# Mutating an antibody Fv against translation initiation factor IF-3

This site on translation initiation factor IF-3 from Planctomycetota posed a mixed chemical problem. A helix carried acidic and basic side chains among hydrophobic ones, beside a strand and loops bearing methionine, phenylalanine and arginine. A binder had to cover the greasy surface without burying those charges unpaired.

Target: MSRLRPSDRNAVSKNQPRINELIRVSPIRVVSETGEQLGIIPTEDALTRARAAGLDLVEVAPNDKPPVCKIMDFGKFKYQQKKRQHKGHAHQSKNKEVRLRPKIGEADLMTKVNRAKKFLKEKDKVVFSVIFRGRENAHVDEGFKLVERVVAELTEVAKVEQNASMQGRRIVVTFAPK

Starting Fv: VH: QVQLQESGPGLVKPSETLSLTCTVSGGELLRLNYYNGWIRQPPGKGLEWIGSIKFQGKTSYNPSLKSRVTISVDTSKNQFSLKMNSMTAADTAVYYCARMSKPLSNDDSGFFGGVRHYWGQGTLVTVSS VL: QSALTQPPSVSGAPGQRVAISCTGSSANSGGSNKVHWYQQLPRTAPKLLIYGNKGRPSGVPDRFSGSQSGTSASLVITGLQPEDEADYFCQSDDGTNNEVVFGTGTKVTVL

The two are predicted to dock like this:
């Protein structure tokens, strides 16, 4: 069985549809930005409509005859697709998770830090999540400051494996044992 | 309420070293979710990123400038500085300091109020004999 | 590092729509990277206009909008106004700040 993944193949094309000018088939079946079926139209007309709306023309069903394309925000689509992938990975992963609120008290924080140290000494990875609820969403800087504190507290026993990033309503950082 | 102010000489002789300082008020300089950087703009031309300094003092530089650029920090004064060696006429530009929040992950919502960018007013640096 | 490519200029009459493209010289400029847009009035610092492809800061009129398609991003100004005459720059952002790339810039002229 040969693998067909040489340097001239676009590894992104396995997980990403053709968009805009990369759609070289015409005519195509088009769904509008509002979900209206526009029928089978020339690809250039669909591109003009997508540009006028400030959106993308995305080939969502390349194997149909003709291909089906949708006018949408491709950046939003990729974001939502990536969220589904992360959810699947979290379900499959056995990393130990420690959850924090942005306004956690000192005693509670140290309890959770000490639990994380125990997991790390047992050679487990630890994922810290700072979870924002309701009115807490205005305190993003406090959440990152909390992560800065956790990094400092764990520096002797862990390394940061995945840097802190926003994932939905959470700040997520992953530590691995040294 | 965050404010940035550039300071330093407006005139530099060829082959000499430029030294600029950016003073940040209204927020701690080195934070995990912020980058602090230098950007320049030659007269009538586009913007060029020079480099940045971020959490724990880590730096990144434009590869085309890296050999002659150093960005440093003085946390006691909440300042970060640019040194650029071997100045030439091609380095004449307006130099900006800027502070930018860490880019949003793939989250497209306005839940956290978006990206925060702050620019200094810019300082013209002329390289002339 | 290559700048992102923008048209050098675009123009329109008041009330018209103009669009500015932003494309990278590398094959993957529009992929996972976010694109920010700046408006620069004469002799002023750039002002953030659009963040993260399409986010609009408080105070930016809704006639400014942004979008991204895999290899490019676009800034659209509808209902063009005389005060929109300025230079516009895109910037790529990969979330690490290890590499920051600006576009070549576009002068918008209001006829």
């Amino acid at each position: 069985m040969s693998r067909l993944r040489p340097s001239d193949r676009n590894a992104v094309s396995k997980n990403q549809p053709r968009i805009n000018e990369l759609i070289r088939v015409s005519p195509i079946r088009v769904v509008s930005e509002t979900g209206e079926q526009l029928g089978i139209i020339p690809t250039e007309d669909a591109l003009t409509r997508a540009r006028a709306a400030g959106l993308d023309l995305v080939e969502v069903a390349p194997n149909d005859k003709p291909p089906v394309c949708k006018i949408m925000d491709f950046g939003k689509f990729k974001y939502q697709q990536k969220k589904r992938q992360h959810k699947g990975h979290a379900h499959q992963s056995k990393n130990k998770e420690v959850r924090l609120r942005p306004k956690i008290g000192e005693a509670d924080l140290m309890t959770k830090v000490n639990r994380a140290k125990k997991f790390l000494k047992e050679k487990d990875k630890v994922v810290f999540s700072v979870i924002f609820r309701g009115r807490e969403n205005a305190h993003v800087d406090e959440g990152f400051k909390l992560v800065e504190r956790v990094v400092a507290e764990l520096t002797e026993v862990a390394k940061v494996e995945q840097n802190a990033s926003m994932q939905g309503r959470r700040i997520v950082v992953t530590f691995a044992p040294k | 309420q965050v404010q940035l102010q550039e300071s330093g000489p407006g005139l530099v002789k060829p082959s000499e070293t430029l030294s600029l300082t950016c003073t940040v008020s209204g927020g701690e300089l080195l934070r995990l979710n912020y980058y602090n950087g230098w950007i320049r703009q030659p007269p009538g031309k586009g913007l060029e990123w020079i480099g940045s300094i971020k959490f724990q003092g880590k730096t990144s530089y434009n590869p085309s400038l890296k050999s002659r650029v150093t960005i440093s920090v003085d946390t006691s004064k909440n300042q970060f500085s640019l040194k650029m060696n071997s100045m030439t006429a091609a380095d004449t530009a307006v130099y900006y300091c800027a502070r930018m929040s860490k880019p949003l992950s793939n989250d497209d919502s306005g839940f956290f109020g978006g990206v925060r960018h702050y620019w200094g007013q810019g300082t013209l640096v002329t390289v002339s004999s | 590092q290559s700048a992102l490519t923008q048209p050098p200029s675009v123009s329109g009459a008041p009330g018209q729509r103009v669009a500015i493209s932003c494309t990278g010289s590398s094959a993957n400029s529009g992929g996972s990277n976010k694109v920010h847009w700046y408006q620069q009035l004469p002799r002023t610092a750039p002002k953030l206009l659009i963040y993260g492809n399409k986010g609009r800061p408080s105070g930016v009129p809704d006639r400014f909008s942004g979008s991204q398609s895999g290899t490019s991003a676009s800034l659209v100004i509808t209902g063009l106004q005389p005060e929109d005459e300025a230079d516009y720059f895109c910037q790529s952002d990969d979330g690490t700040n290890n590499e920051v790339v600006f576009g070549t810039g576009t002068k918008v002229t209001v006829l």

All structures and binding outcomes here were computed, and none was checked by experiment. Numbering runs sequentially along each chain and follows no antibody scheme. Binder residues are marked VH or VL, and unmarked residues belong to the target. Each mutant was built from and compared with the best design so far, the incumbent.

## VH S105L, N106P, F112W and R116L

All four mutations fell in CDR-H3. VH Ser105 had rested against Met166, VH Phe112 had covered Phe132, Val140, Met166 and Arg169, and VH Arg116 had formed a salt bridge with Asp141. VH Asn106 had no stable contact.

In a word, the predicted result was worse, and by a wide margin. No reliable pose emerged. The lost charge pair, the added bulk or a proline-stiffened loop could each have contributed.

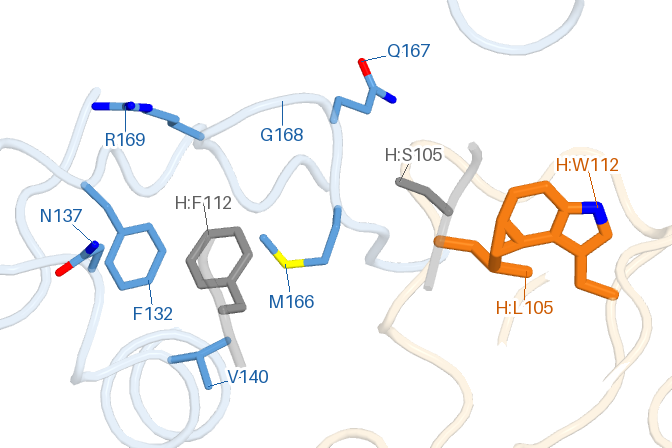
VH F112W and S105L near Phe132, Val140, Met166 and Arg169, with old side chains gray, new ones orange and target residues blue. Each close-up shows one of several predicted models, with close polar atoms joined by dashes; a bond that most other predictions lack is treated as absent in the text.

## VH P103F

VH Pro103, in CDR-H3, had made no lasting contact with the target. On this prediction, P103F made binding much stronger, and the mutant became the incumbent.

The pose shifted, but the phenylalanine had no steady contact either, so direct packing did not explain the gain. Replacing proline may have freed the loop to adopt a more suitable shape.

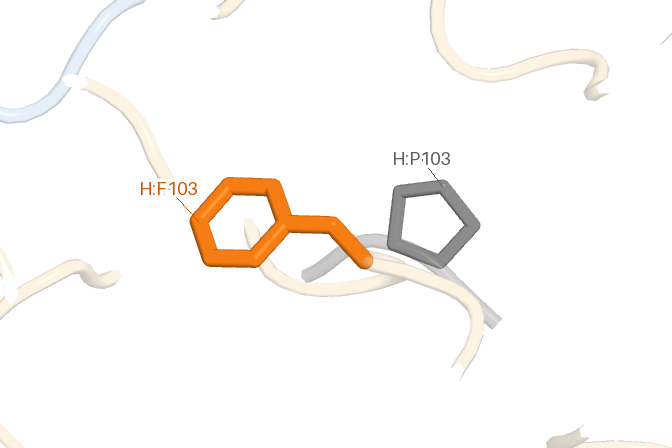
VH P103F, with no target residue close enough to draw.

## VH F55W, G57A and L104I with VL S29I

VH Phe55 in CDR-H2 had lain against Glu148. VH Leu104 had packed on Phe144 and shared a backbone hydrogen bond with Met166. VH Gly57 and VL Ser29 had no regular partners.

The mutant's predicted affinity increased, and all four mutations were carried forward. In a shifted pose, VH Trp55 reached both Glu148 and Val151, while VH Ile104 only grazed Met166 and VH Leu32 lost Ala164. VH Ala57 and VL Ile29 stayed unengaged. The larger indole plausibly covered more of the helix, though its contribution was not isolated.

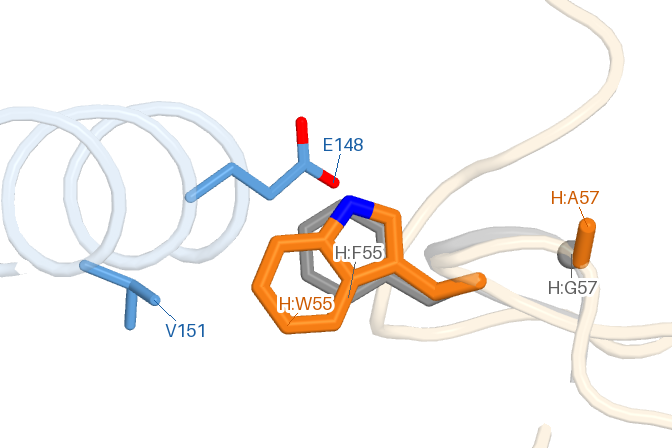
VH F55W and G57A, shown with Glu148 and Val151.

## VH K102V

VH Lys102 had hydrogen-bonded to the Ala164 backbone in the starting design but had no steady contact in the incumbent. The models suggested that K102V left the Fv binding less tightly, and it was dropped.

Valine made no contact either, leaving the loss unexplained. A long, positively charged side chain may have helped support CDR-H3.

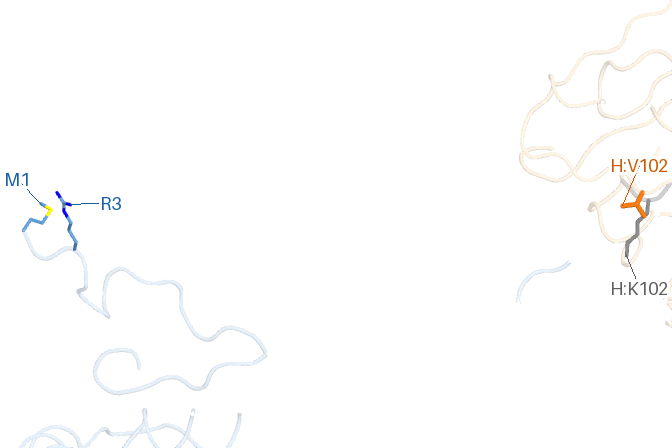
VH K102V, shown with Met1 and Arg3.

## VH F103T and S109A with VL G95Y and V100I

In the incumbent, VH Phe103 had settled against Phe144, Ala164, Ser165 and Met166. VH Ser109 brushed Arg169, and the two CDR-L3 residues had no stable contacts.

Carrying these mutations, the Fv formed a far weaker predicted interaction than the incumbent did. Its placement became uncertain. Removing the aromatic ring from that largely nonpolar patch was the likeliest cause, although the other mutations could have contributed.

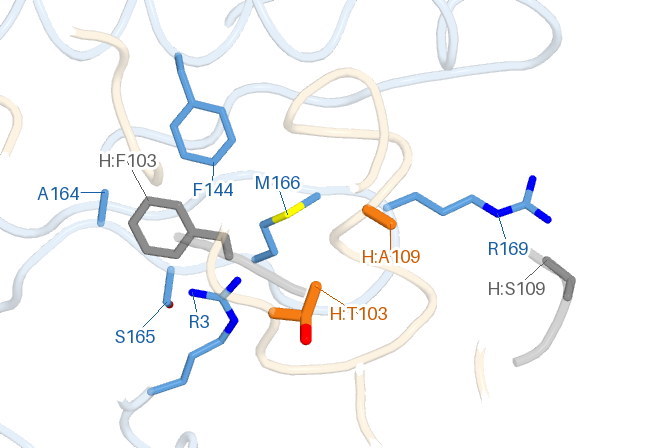
VH F103T and S109A, shown with Phe144, Ala164, Ser165, Met166 and Arg169.

## VL T96S

VL Thr96 in CDR-L3 had no persistent contact with the target. Against the incumbent, the T96S mutant roughly tied on predicted affinity and was not adopted.

Serine was equally uninvolved. Removing a methyl group outside the interface, while keeping the hydroxyl, apparently mattered little.

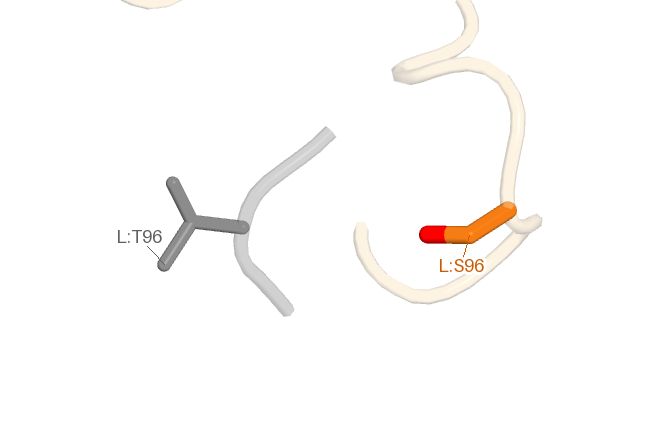
VL T96S, with no target residue within drawing range.

## VH Y34T

VH Tyr34 in CDR-H1 had both hydrogen-bonded to Asp141 and packed against it. The computed verdict on Y34T was worse, and heavily so.

The mutant could not be placed with confidence. Threonine retained a hydroxyl, but it was probably too short to reach the carboxylate and offered no ring for packing.

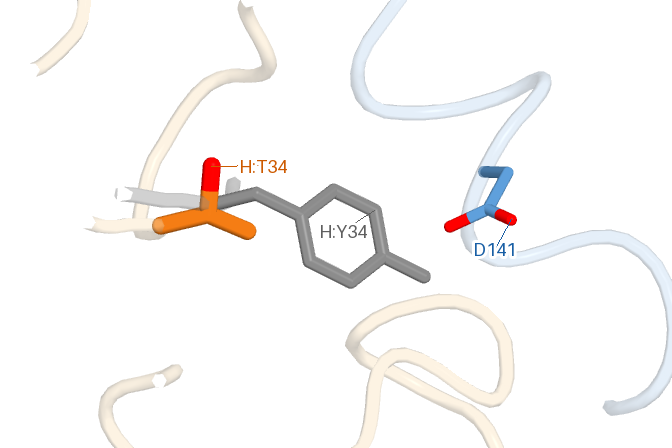
VH Y34T, shown with Asp141.

## VH E28P and D107N with VL D94T and N97L

VH Glu28 in CDR-H1 had formed a salt bridge with Lys145, and VH Asp107 had skimmed Gly168. Neither VL residue had a steady partner.

On this prediction, the combination made binding much weaker. No dependable pose was found. Proline could not pair with Lys145 and might have distorted CDR-H1, but the set also removed other negative charges, so the cause stayed open.

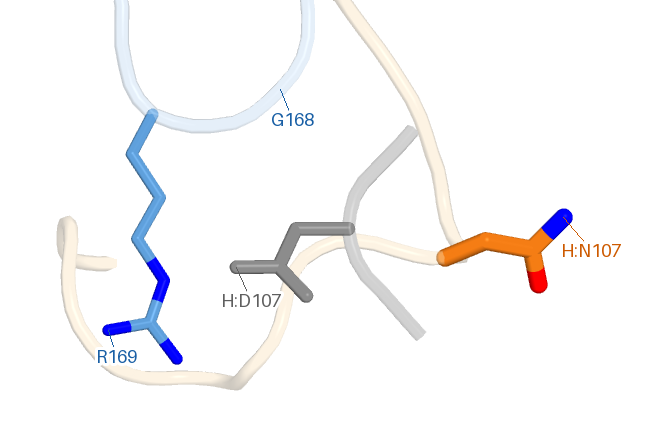
VH D107N, shown with Gly168 and Arg169.

## VH Y35S

VH Tyr35, in CDR-H1, had no stable target contact. The Y35S mutant's predicted affinity was about maintained, and the incumbent stayed.

Serine gained no contact. Unlike its neighbor VH Tyr34, this tyrosine appeared dispensable, presumably because its ring was doing no work at the interface.

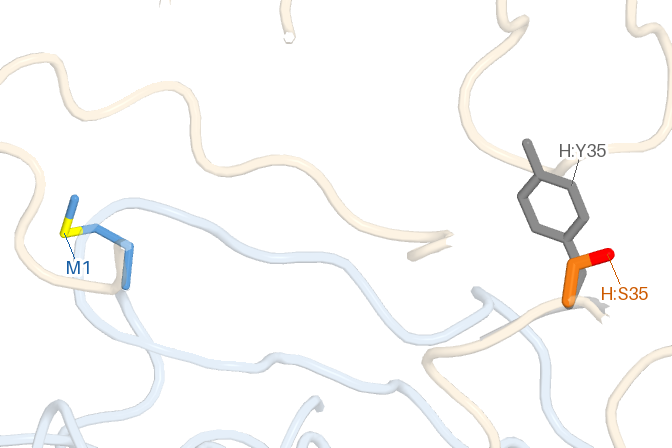
VH Y35S, shown with Met1.

## VH S52F

VH Ser52 in CDR-H2 had not engaged the target consistently. By the calculation, S52F probably left the Fv binding less tightly.

The phenylalanine found no partner, the pose moved, and VH Phe103 lost its packing on Ala164 and Ser165. The extra bulk may have pushed nearby loops out of position.

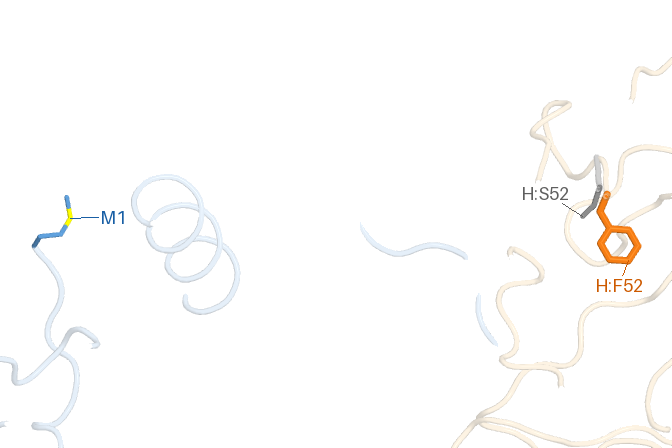
VH S52F, shown with Met1.

## VH F103E

VH Phe103 had packed on Phe144 and the stretch from Ala164 to Met166. Carrying F103E, the Fv formed a modelled interaction far weaker than the incumbent's.

No credible pose remained. This single mutation showed how sensitive the position was: glutamate gave up the ring's packing and probably put an unpaired charge against nonpolar surface.

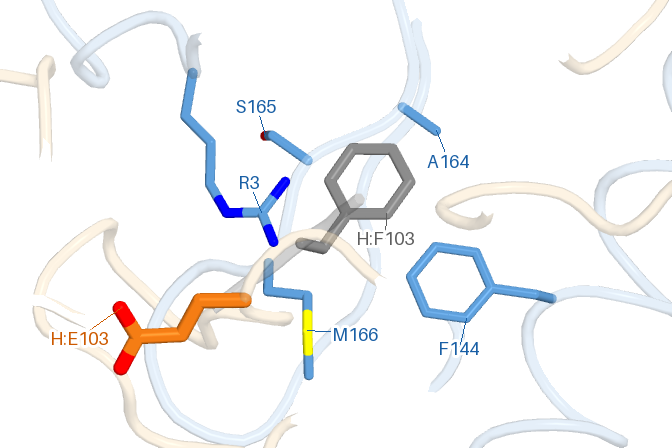
VH F103E, shown with Phe144, Ala164, Ser165 and Met166.

## VH R31Q, L32F, Y35F and F103M

VH Arg31 had paired with Glu148, hydrogen-bonded to the Asp141 backbone and packed on Lys145 and Glu148. VH Leu32 had contacted Phe144, Val147 and Glu148, with a backbone hydrogen bond to the last. VH Phe103 had covered Phe144 and Ala164 to Met166, while VH Tyr35 had no partner.

Against the incumbent, this mutant lost badly on predicted affinity. It yielded no trustworthy pose. Glutamine could not replace the salt bridge, and both hydrophobic contacts on Phe144 changed shape at once, so several explanations were plausible.

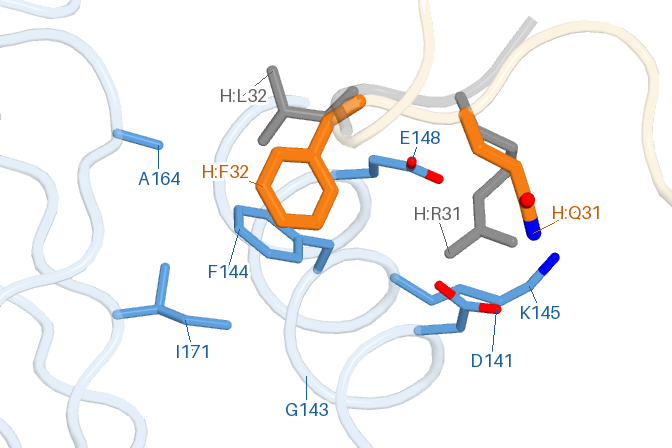
VH L32F and R31Q, shown with Asp141, Phe144, Lys145, Glu148 and Ala164.

## VH R31K, K102L, I104Y and S105L

VH Arg31 had engaged Asp141, Lys145 and Glu148. VH Ser105 had packed on Met166, which VH Ile104 touched only lightly, and VH Lys102 had no steady contact.

The prediction came down to worse, by a long way. The binding mode was left unresolved. Lysine kept the charge at VH position 31 but lacked arginine's spread of hydrogen-bond donors, and the larger side chains might have crowded Met166. S105L had also been in the first mutant, but was never tested alone.

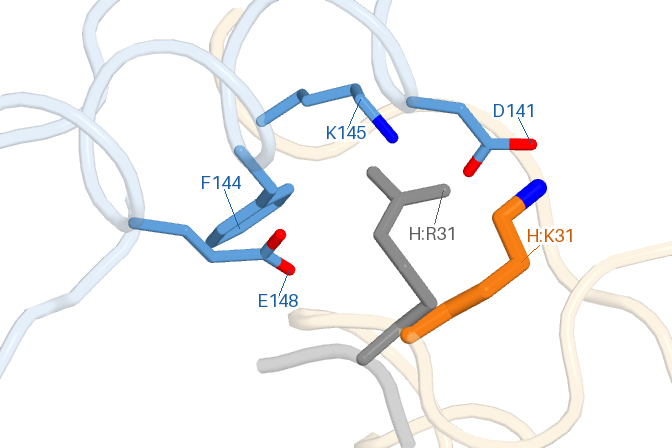
VH R31K, shown with Asp141, Phe144, Lys145 and Glu148.

## VH I104R

VH Ile104 had made only glancing contact with Met166. On this prediction, I104R made binding weaker.

Arginine also just grazed Met166, but the pose shifted. VH Glu28 lost its salt bridge with Lys145, and VH Phe103 came away from Phe144 and Ala164. A long, charged side chain here seemingly disturbed how the loop was seated.

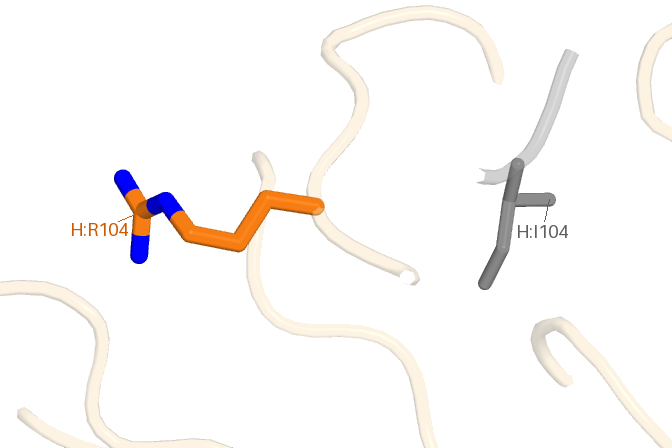
VH I104R, with no target residue near enough to appear.

## VH K54Q, K102R and F112G with VL D93Y

VH Phe112 had packed on Phe132, Asn137, Val140, Met166 and Arg169. The other three residues had no lasting contacts. The mutant's computed affinity was roughly maintained, and the incumbent was kept.

None of the new residues held a contact. As the pose shifted, VH Phe111 gained Met166 and VH Ser105 gained Gly168, while the VH Phe111 backbone hydrogen bond to Asn137 and the VH Arg116 salt bridge to Asp141 disappeared. The neighboring phenylalanine may have partly compensated for the missing ring.

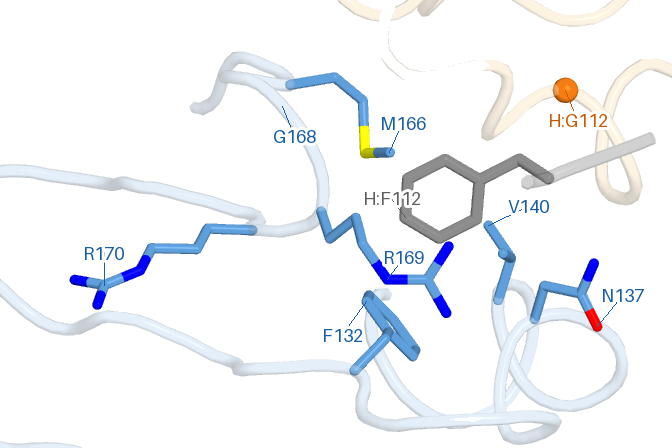
VH F112G, shown with Phe132, Asn137, Val140, Met166 and Arg169.

## The final design and the site's preferences

The best design carried VH F55W, G57A, P103F and L104I with VL S29I. It had a confidently modelled interface and was predicted to bind far better than the start.

Final Fv: VH: QVQLQESGPGLVKPSETLSLTCTVSGGELLRLNYYNGWIRQPPGKGLEWIGSIKWQAKTSYNPSLKSRVTISVDTSKNQFSLKMNSMTAADTAVYYCARMSKFISNDDSGFFGGVRHYWGQGTLVTVSS VL: QSALTQPPSVSGAPGQRVAISCTGSSANIGGSNKVHWYQQLPRTAPKLLIYGNKGRPSGVPDRFSGSQSGTSASLVITGLQPEDEADYFCQSDDGTNNEVVFGTGTKVTVL

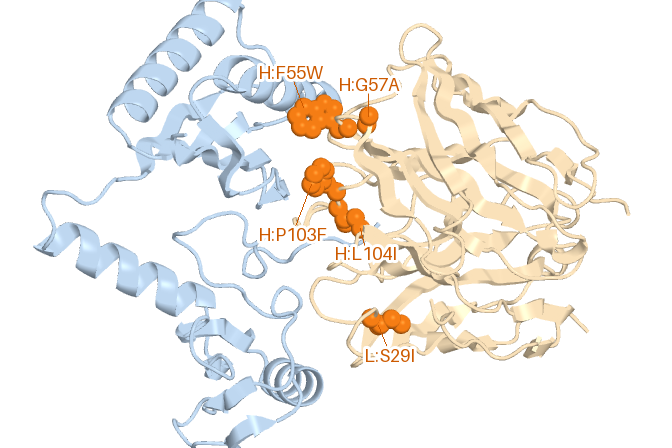
The final complex, with the target pale blue, the binder pale orange and side chains that differ from the start as orange spheres.

The predictions favored an interface carried by VH, with hydrophobic side chains around Phe144 and polar partners for the helix's charges. Single mutations most clearly supported phenylalanine at VH position 103, over Phe144 and Ala164 to Met166, and tyrosine at VH position 34, against Asp141.

Support for the other contacts was less direct. VH Glu28 paired with Lys145, VH Arg31 paired with Glu148, and VH Asn33 hydrogen-bonded to Asp141. VH Leu32 and VH Trp55 covered the helix, while VH Phe111 lay over the Phe132 loop. VH Phe112 and the VH Arg116 salt bridge also took part, although one mutant lost both at little predicted cost.

The models disfavored glutamate at VH position 103, threonine at 34, arginine at 104, valine at 102 and phenylalanine at 52. The last two showed that a position without target contacts was not necessarily free to vary, even though serine was tolerated at VH position 35 and VL position 96.